# Design review: a nanobody against the Cohnella DUF306 domain-containing protein

The target is a DUF306 domain-containing protein from Cohnella.

Target sequence: MWISWLLLLSSLLNGGPAPSSAAPAAVVHPQPVVPRWELDGVALGDDEWKVAAAWGRPGAIGEDEWHRECAIWSYDDGRNVGLCEGAVSFVQVTANAGRANLNGRELLLEDADLRQALGQPEFEAEDGWGVLNGDEAIKVFVDDRGELVSLDLFGAEC

Starting nanobody, numbered sequentially along the chain: QVQLQESGGGLVQSGGSLRLSCAASRNSVMFLIMGWYRQAPGNQRELVASIRFLGHTNYVDSVKGRFTISRDIAENTVYLQMNSLNPEDTAVYYCKGRTGVGTGADDYWGKGTQVTVSS

Modelled complex:
């Protein structure tokens, strides 16, 4: 998304003659294609300490029946996080949280605001839509009336 | 209610190939993981292959190298290409999908399609 802004830099110099006897001048490498998403201070792959620092102690800890040895930490304010082998595998913020922070930007948990913030959907169905960011995705769940249910961050590791 | 619909099953000789397809009856849900299970007579239903939303795949050892799972996200459809079939692959093949993460996830099953491999 903001990568388009960073592509103003015009120069990527491919090698000089074989072999270059001078170290090439340091070129500005293209910015990483996409920064990792951080939802309410938690990103995929974060450890338990990072989650506890961001959200505090969970109200409940359960097992993820779908994935071996994964835990689900649930919070009374509508946040949930999956942890597999001590690393965050998904982050979920349900509509009753009212707001979420995505990479420093505060978002209202309403479909119209999320569509404006996340841009053109890359996939869409009646139960939701979403966008991709490298090996991770955000799915926005909506109910039959189009009202937000949750904002889910997940990746290929789960 | 959305339903998963399998197709592509049938009778095939040993060494042959089949391609199974599984599609939602309509585009009312989006699956984050889809997969194929099979059940031979007298056995429990077992996972054969799965594919996650971003393309990571898993296979049971007995089908690795012979079966390939793939997915068309836009069509909400998953495929199972089955090559080098043998009689032990004879089973009813079921499609399964899960729509979400955490406590809100729903599982959907297809009705199954018969695959019979004659020797």
């Amino acid at each position: 998304m903001w990568i388009s802004w960073l592509l103003l830099l015009s120069s990527l110099l491919n090698g000089g003659p074989a072999p270059s006897s001078a170290a090439p001048a340091a070129v500005v490498h293209p910015q990483p294609v996409v920064p990792r998403w951080e939802l309410d201070g938690v990103a995929l792959g974060d450890d338990e300490w990072k989650v506890a620092a961001a959200w505090g102690r969970p109200g409940a800890i359960g097992e993820d029946e779908w994935h071996r040895e994964c835990a689900i930490w649930s919070y009374d304010d509508g946040r949930n996080v999956g942890l597999c082998e001590g690393a965050v595998s998904f982050v979920q913020v349900t509509a009753n949280a009212g707001r979420a922070n995505l990479n420093g930007r505060e978002l209202l948990l309403e479909d119209a605001d999320l569509r404006q913030a996340l841009g053109q959907p890359e996939f869409e169905a009646e139960d939701g839509w979403g966008v991709l960011n490298g090996d991770e995705a955000i799915k926005v769940f909506v109910d039959d009336r189009g009202e937000l249910v949750s904002l889910d961050l997940f990746g290929a590791e789960c | 209610q959305v339903q998963l619909q399998e197709s592509g099953g049938g009778l095939v000789q040993s060494g042959g190939s089949l391609r199974l397809s599984c599609a939602a009856s309509r585009n009312s849900v989006m699956f984050l993981i889809m997969g194929w299970y099979r059940q031979a007579p007298g056995n429990q239903r077992e996972l054969v292959a799965s594919i996650r939303f971003l393309g990571h795949t898993n296979y049971v050892d007995s089908v690795k190298g012979r079966f390939t799972i793939s997915r068309d996200i836009a069509e909400n459809t998953v495929y199972l290409q089955m090559n080098s079939l043998n009689p032990e692959d004879t089973a009813v093949y079921y499609c399964k999908g899960r729509t979400g993460v955490g406590t809100g996830a729903d599982d959907y099953w297809g009705k199954g399609t018969q695959v019979t491999v004659s020797s």

Every structure and outcome described here comes from computation; none of it has been tested at the bench.

## The CDR3 tip and the CDR1 methionine

The first variant changes two neighbours at the tip of the binder's CDR3, G100S and V101P, with the starting design as the baseline. Gly100 has no side chain to offer and only grazes the target's Phe141. Val101 sits against Phe90 and Asp152, on the target's strands. Together the replacements are predicted to be helpful, and both are carried forward. Ser100 now hydrogen-bonds to Gln92 and Asp152 while resting on Phe141, and Pro101 keeps the contacts Val101 had. The likely gain is a small polar side chain placed among polar strand residues, though the pair was not separated, so proline may contribute too.

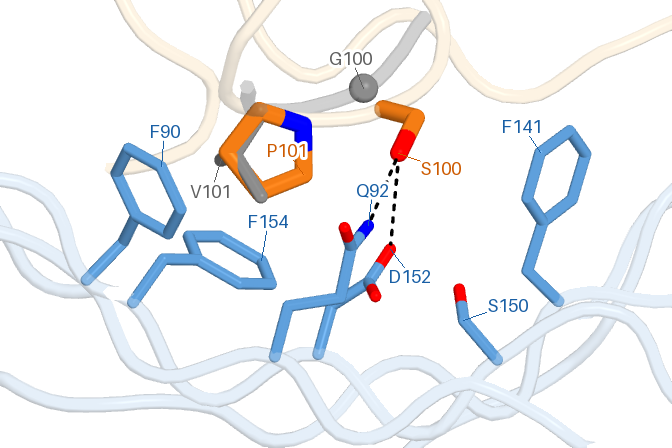
Close-up of G100S and V101P beside target residues Phe90, Gln92, Phe141 and Asp152, with the old side chains in gray, the new ones in orange and the target in blue. Each close-up shows one of several predicted models, with close polar atoms joined by dashes; the text goes by what most predictions agree on, which may be fewer bonds.

The next variant pairs M30K in CDR1 with R98L in CDR3. In the baseline, Met30 nestles among the target's Phe123, Glu124, Ala125, Trp129 and Lys139, and its backbone hydrogen-bonds to Asp127 and Lys139. Arg98 forms salt bridges with Asp64 and Glu65 and lies against Trp66. With both replaced, the design is far less likely to bind, by the model, and the baseline stands. The prediction settles on no trustworthy placement, so there are no new contacts to read. Leucine cannot pair with the acids as arginine does, which probably contributes, but the share owed to each replacement is unknown.

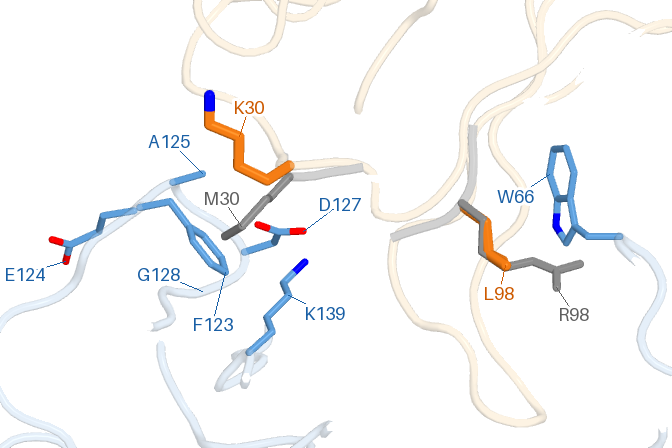
Close-up of M30K and R98L, with target residues Trp66, Phe123, Glu124, Asp127 and Lys139 drawn.

## The CDR2 aromatic and its neighbouring loops

F53W is a single replacement in CDR2. Phe53 rests on two target aromatics, Phe123 and Phe154. Exchanging it for the larger tryptophan is expected to hurt, and it is not kept. The new side chain is far from idle: it lies against Leu132, Asp135, Glu136, Ala137, Phe154 and Gly155, and hydrogen-bonds to the backbone of Gly155 and Cys158. But the whole binder shifts, and contact with Phe123 is lost. Tryptophan's extra bulk is the likely cause, and a longer list of contacts is evidently no guarantee of a better prediction.

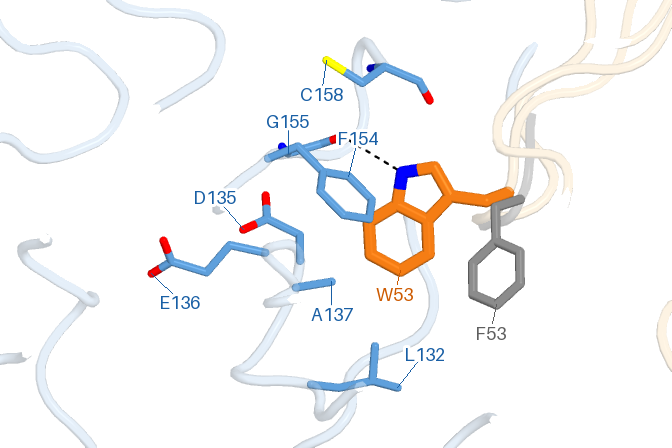
Close-up of F53W, with the old binder laid onto the new pose and target residues Leu132, Glu136, Phe154, Gly155 and Cys158 drawn.

Back in CDR3, a variant combines S100G with P101F. This removes the serine that bonds to Gln92 and Asp152, and puts a large aromatic where Pro101 touches Phe90 and Asp152. The pair is less likely to bind, by the model, so Ser100 and Pro101 stay. Gly100 again only brushes Phe141. Phe101 reaches Phe90, Phe154 and Cys158 but gives up Asp152. The missing serine hydrogen bonds are a plausible reason, though the phenylalanine cannot be cleared of blame.

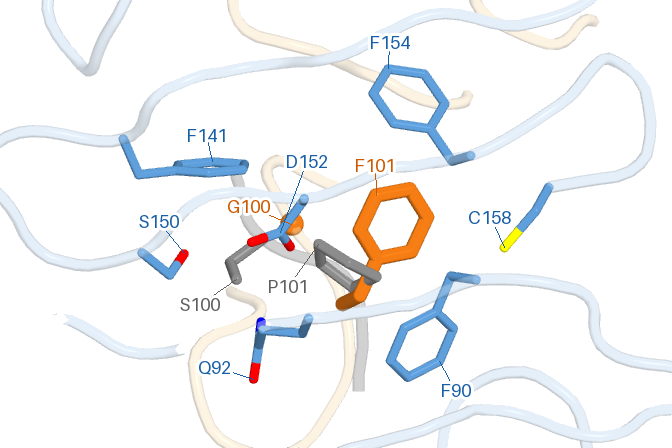
Close-up of S100G and P101F, with target residues Phe90, Gln92, Phe141, Asp152 and Phe154 drawn.

M30Q and I33L are both in CDR1. Met30 has the broad, mostly greasy contacts described earlier, and Ile33 sits on Trp66 in a target loop. The two replacements together are predicted to be strongly harmful, and neither is adopted. Leu33 still covers Trp66, whereas Gln30 has only slight contact with Ala125, Asp127 and Lys139. Nearby, the backbone hydrogen bonds from Asn27 to Glu126 and from Thr99 to Lys139 disappear. Glutamine is more polar than methionine and probably suits the surface around Phe123 less well, but I33L was not tested apart from it.

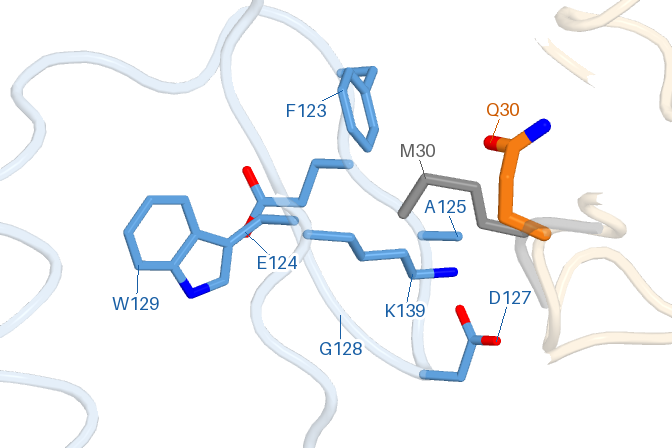
Close-up of M30Q, with target residues Phe123, Ala125, Asp127, Trp129 and Lys139 drawn.

## CDR3 from Arg98 to Gly104

One variant replaces two CDR3 residues, R98M and S100Y. It takes away the positive charge facing Asp64 and Glu65, and swaps the small serine beside Gln92, Phe141 and Asp152 for a bulky tyrosine. By the model it is far less likely to bind than the baseline, which remains in place. No reliable placement emerges, so how Met98 and Tyr100 would sit cannot be said. Lost charge pairing and added bulk are both plausible causes, and this variant cannot tell them apart.

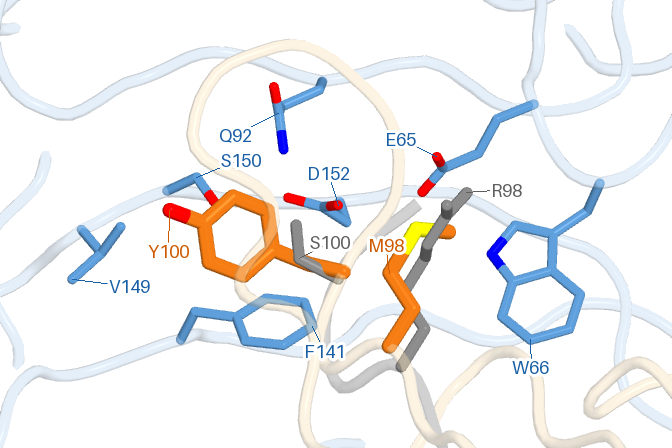
Close-up of R98M and S100Y, with target residues Glu65, Trp66, Gln92, Phe141 and Asp152 drawn.

Another variant pairs S100G with G104N, removing a polar side chain at one CDR3 position and adding one at another. Gly104 has no steady contact with the target in the baseline. The exchange is expected to hurt badly, and Ser100 and Gly104 are retained. Asn104 does rest on Phe141 and hydrogen-bond to Asp152, but Gly100 makes no bond to Gln92 or Asp152. Contacts in CDR1 thin out as well, including Val29 on Asp127 and Met30 on Phe123. It seems that a polar group at 104 does not stand in for the serine at 100.

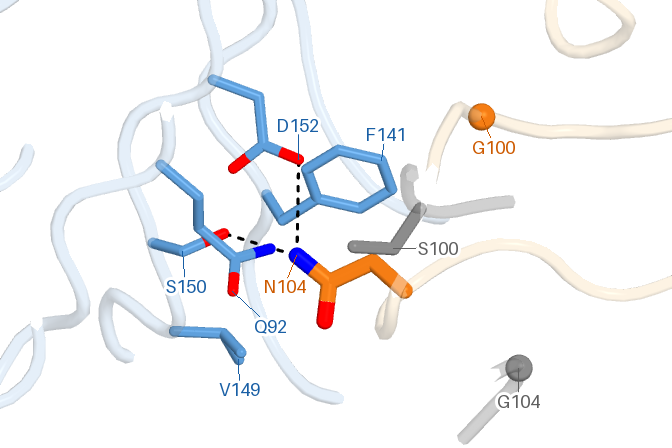
Close-up of S100G and G104N, with target residues Gln92, Phe141, Val149 and Asp152 drawn.

F53G and G102S reach across two loops. The first strips away the CDR2 aromatic that rests on Phe123 and Phe154. The second adds a small polar side chain at a CDR3 glycine that lightly touches Asp64, Ile72 and Phe90. Together they are predicted to be very harmful, and the baseline is unchanged. The model finds no dependable arrangement to examine. Glycine cannot supply the aromatic surface of Phe53, a probable part of the loss, while the effect of Ser102 remains open.

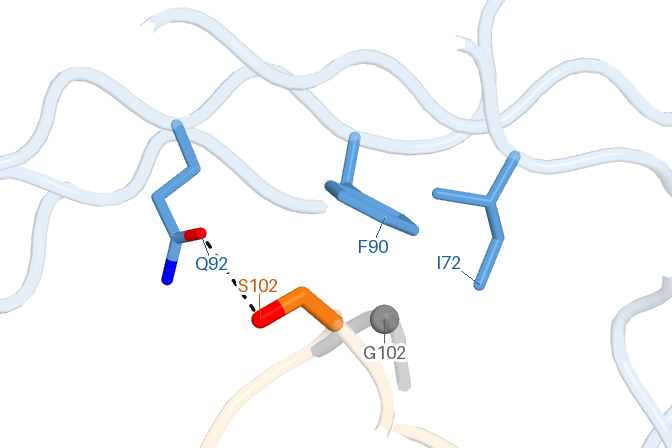
Close-up of G102S, with target residues Ile72, Phe90 and Gln92 drawn.

G102L tests the same glycine alone, with a large greasy side chain. By the model, this variant is far less likely to bind, and Gly102 stays. Leu102 does pack against Ile72, Phe90 and Gln92, yet Met30 loses Glu124 and Trp129, and Arg52 loses Cys158. Here the replacement stands alone, so the penalty belongs to it. The likeliest explanation is that there is little room for bulk at this point in the loop.

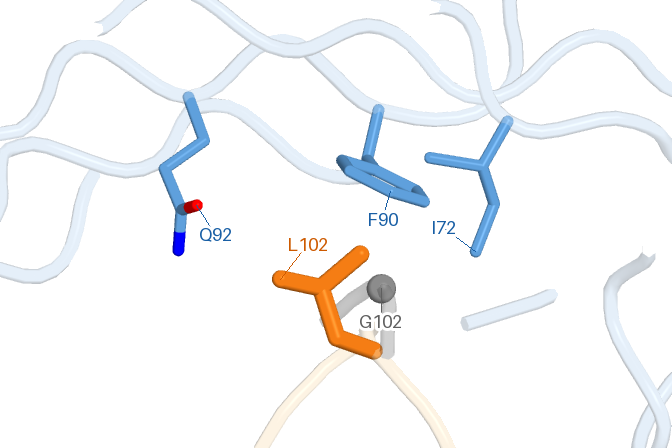
Close-up of G102L, with target residues Ile72, Phe90 and Gln92 drawn.

## CDR2 along the target's C-terminal edge

S28A in CDR1 is joined with L54Y in CDR2. Ser28 merely skims Glu126 and Asp127, while Leu54 sits on Glu136, Gly155 and Ala156. The pair is predicted to be harmful, and is left out of the baseline. On paper the contacts look richer: Ala28 gains a backbone-to-backbone hydrogen bond with Glu126, and Tyr54 hydrogen-bonds to the backbone of Gly134 and Glu136 while covering more of the surface. Met30 loses some of its contacts, but nothing here clearly explains the result.

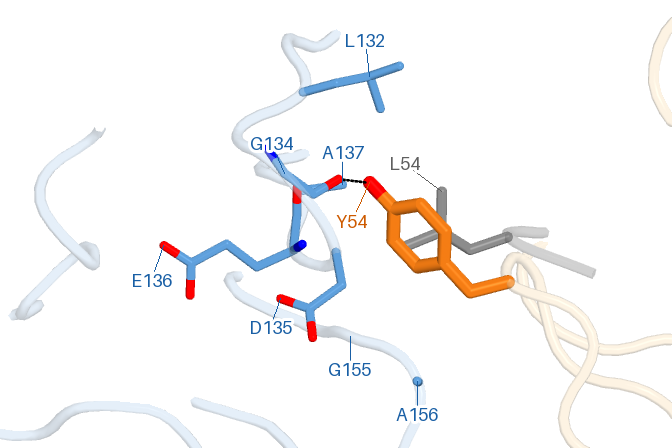
Close-up of L54Y, with target residues Gly134, Asp135, Glu136, Gly155 and Ala156 drawn.

S100N isolates the CDR3 serine, exchanging one polar side chain for a larger one. Ser100 is the residue bonded to Gln92 and Asp152. The variant is less likely to bind, by the model, so serine is kept. Asn100 still rests on Phe141 but makes neither hydrogen bond, and Thr99 loses its backbone bond to Lys139. Polarity alone therefore does not seem sufficient; the smaller size of serine probably matters too.

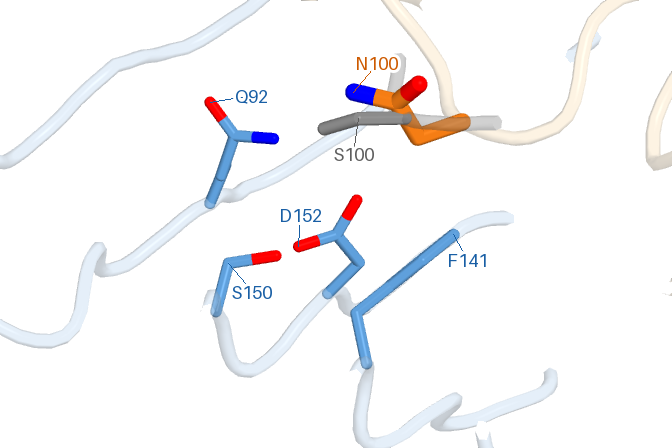
Close-up of S100N, with target residues Gln92, Phe141, Ser150 and Asp152 drawn.

R52N in CDR2 comes with D107Y in CDR3. Arg52 hydrogen-bonds to His67 and to the backbone of Glu157, and also lies along Cys158. Asp107 sits near the target's Glu65, an unfavourable meeting of like charges. Even so, the combined replacements are expected to hurt, and both original residues remain. Tyr107 removes that clash of charges and rests on Glu65, while Asn52 keeps just one hydrogen bond, to the backbone of Ala156. The shorter, uncharged asparagine probably costs more than the tyrosine returns, though the two were not tried separately.

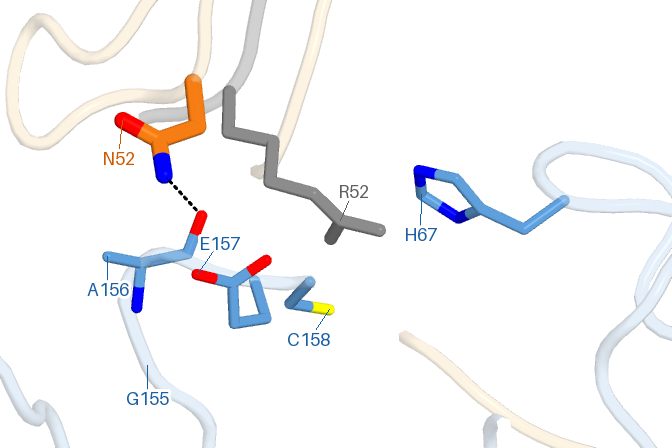
Close-up of R52N, with target residues His67, Ala156, Glu157 and Cys158 drawn.

L54N returns to CDR2 as a single replacement, placing a short polar side chain where Leu54 covers Glu136, Gly155 and Ala156. It is predicted to be strongly harmful, and leucine stays. Asn54 makes only faint contact with Gly155 and Ala156, and Met30 again loses part of its surroundings. Asparagine likely has too little hydrocarbon to cover this patch.

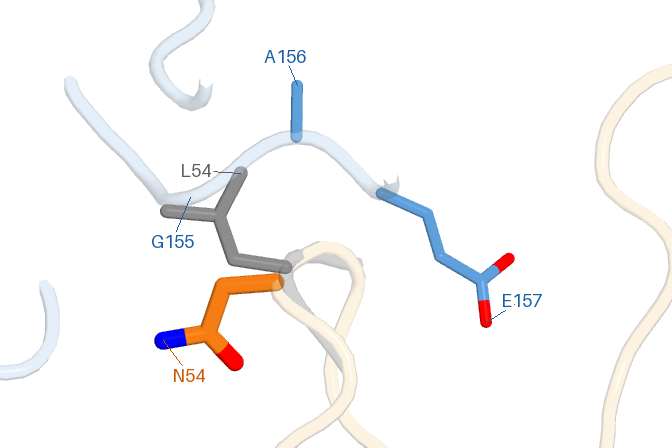
Close-up of L54N, with the old binder laid onto the new pose and target residues Gly155, Ala156 and Glu157 drawn.

## All three loops

L32Y in CDR1 is paired with G104N in CDR3, this time with Ser100 present. Leu32 touches Lys139 and Phe154, and Gly104 has no steady partner. The pair is more likely to bind, by the model, and both replacements join the baseline. Tyr32 stays on Phe154 but leaves Lys139, and Asn104 lightly meets Thr94, Phe141 and Val149. An aromatic ring against Phe154 is a reasonable explanation, but the pair leaves credit unassigned. Met30 loses Glu124, Ala125 and Trp129 here too, so those contacts seem dispensable.

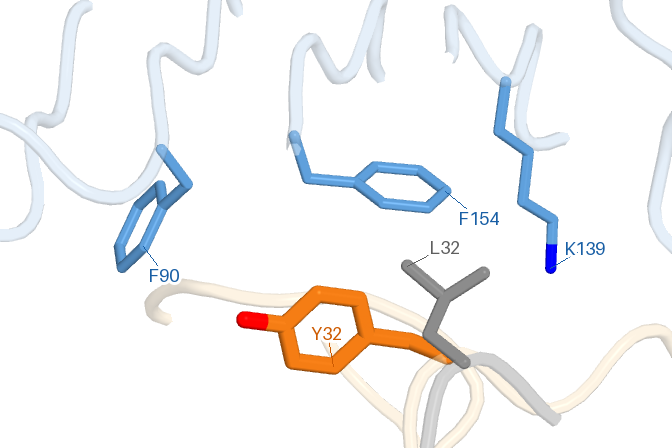
Close-up of L32Y, with target residues Phe90, Lys139 and Phe154 drawn.

I33Y and R98V both face the target's Trp66 loop. Ile33 sits on Trp66, and Arg98 covers the same residue while forming a salt bridge with Glu65. Replacing both is predicted to be very harmful, and the baseline keeps Ile33 and Arg98. Tyr33 touches Trp66 and His67, and Val98 still meets Trp66, so greasy contact survives. What is missing is the charge pairing with Glu65, a likely reason, although I33Y may also play a part.

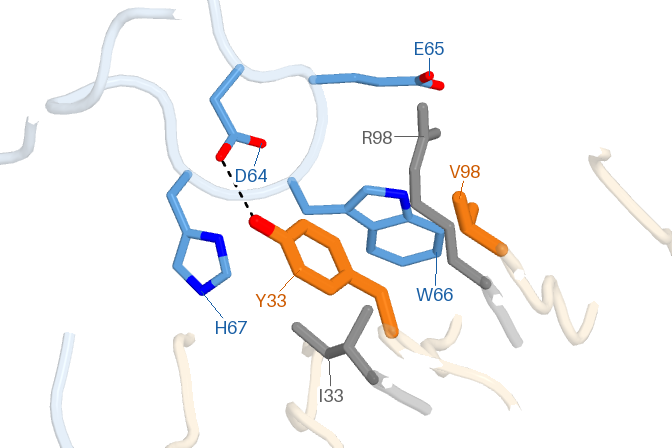
Close-up of I33Y and R98V, with target residues Asp64, Glu65, Trp66 and His67 drawn.

L54E puts a longer, negatively charged side chain at the CDR2 position where Leu54 lies against Glu136, Ala137, Gly155 and Ala156. The single replacement is predicted to be helpful, and it is carried forward. Glu54 still covers Gly155 and Ala156 but no longer touches Glu136 or Ala137. Around it, Tyr37 gains a hydrogen bond to Glu65, and Asn58 gains one to the backbone of Trp66. These new bonds may account for the gain, but the contacts of Glu54 itself do not explain it.

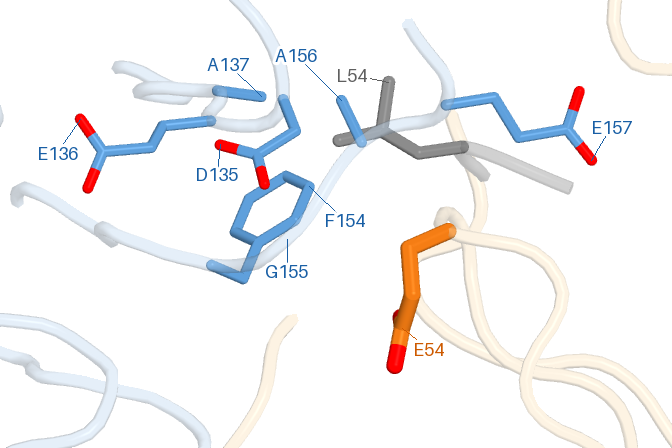
Close-up of L54E, with target residues Glu136, Ala137, Phe154, Gly155 and Ala156 drawn.

The overall best design is this last baseline, carrying L32Y, L54E, G100S, V101P and G104N. By the model, it is far more likely to bind than the starting nanobody.

Final design: QVQLQESGGGLVQSGGSLRLSCAASRNSVMFYIMGWYRQAPGNQRELVASIRFEGHTNYVDSVKGRFTISRDIAENTVYLQMNSLNPEDTAVYYCKGRTSPGTNADDYWGKGTQVTVSS

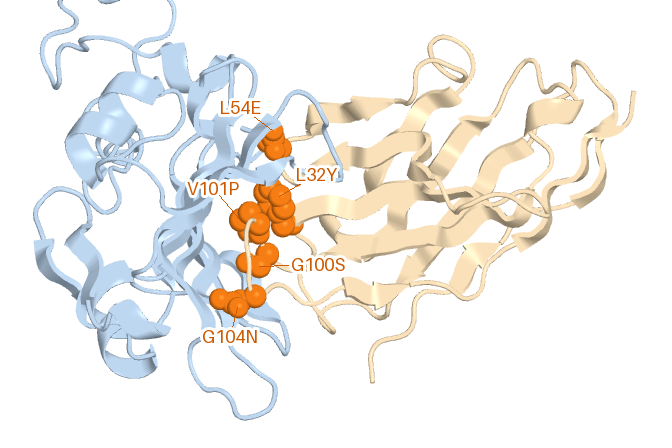
The whole final complex, with the target in pale blue, the binder in pale orange and the side chains that differ from the start as orange spheres.

## What this target wants from a binder

The predictions favor a small polar residue at CDR3 position 100, within reach of Gln92 and Asp152. Serine does better than asparagine in a direct test, and the variants with glycine or tyrosine there also fall short, though always with a second replacement. Proline at 101 arrived with that serine and is best kept with it. Gly102 should stay free of bulk, as leucine alone does great harm; the case against serine there is less certain.

Around Glu65 and Trp66, the predictions favor positive charge together with greasy cover. Each variant that replaces Arg98 with an uncharged residue is strongly disfavored, always in company with another edit. In the final model Lys96 and Arg98 both pair with Glu65, while Ile33 rests on Trp66. Arg52 also looks worth keeping, with the caveat that it was only replaced alongside Asp107.

On the surface formed by Phe123, Lys139 and Phe154, a greasy methionine at 30 and an aromatic at 32 look suitable, though both rest on paired edits. Phe53 appears to be the right size: tryptophan alone is worse, and glycine fares badly in a pair.

Position 54 calls for a side chain that covers Gly155 and Ala156. Glutamate is favored and asparagine strongly disfavored, but they were tried in different baselines, and glutamate's advantage is not fully explained. Above all, avoid judging a replacement by how many contacts it adds: Trp53 and Leu102 both gain contacts, and both are predicted to weaken the design.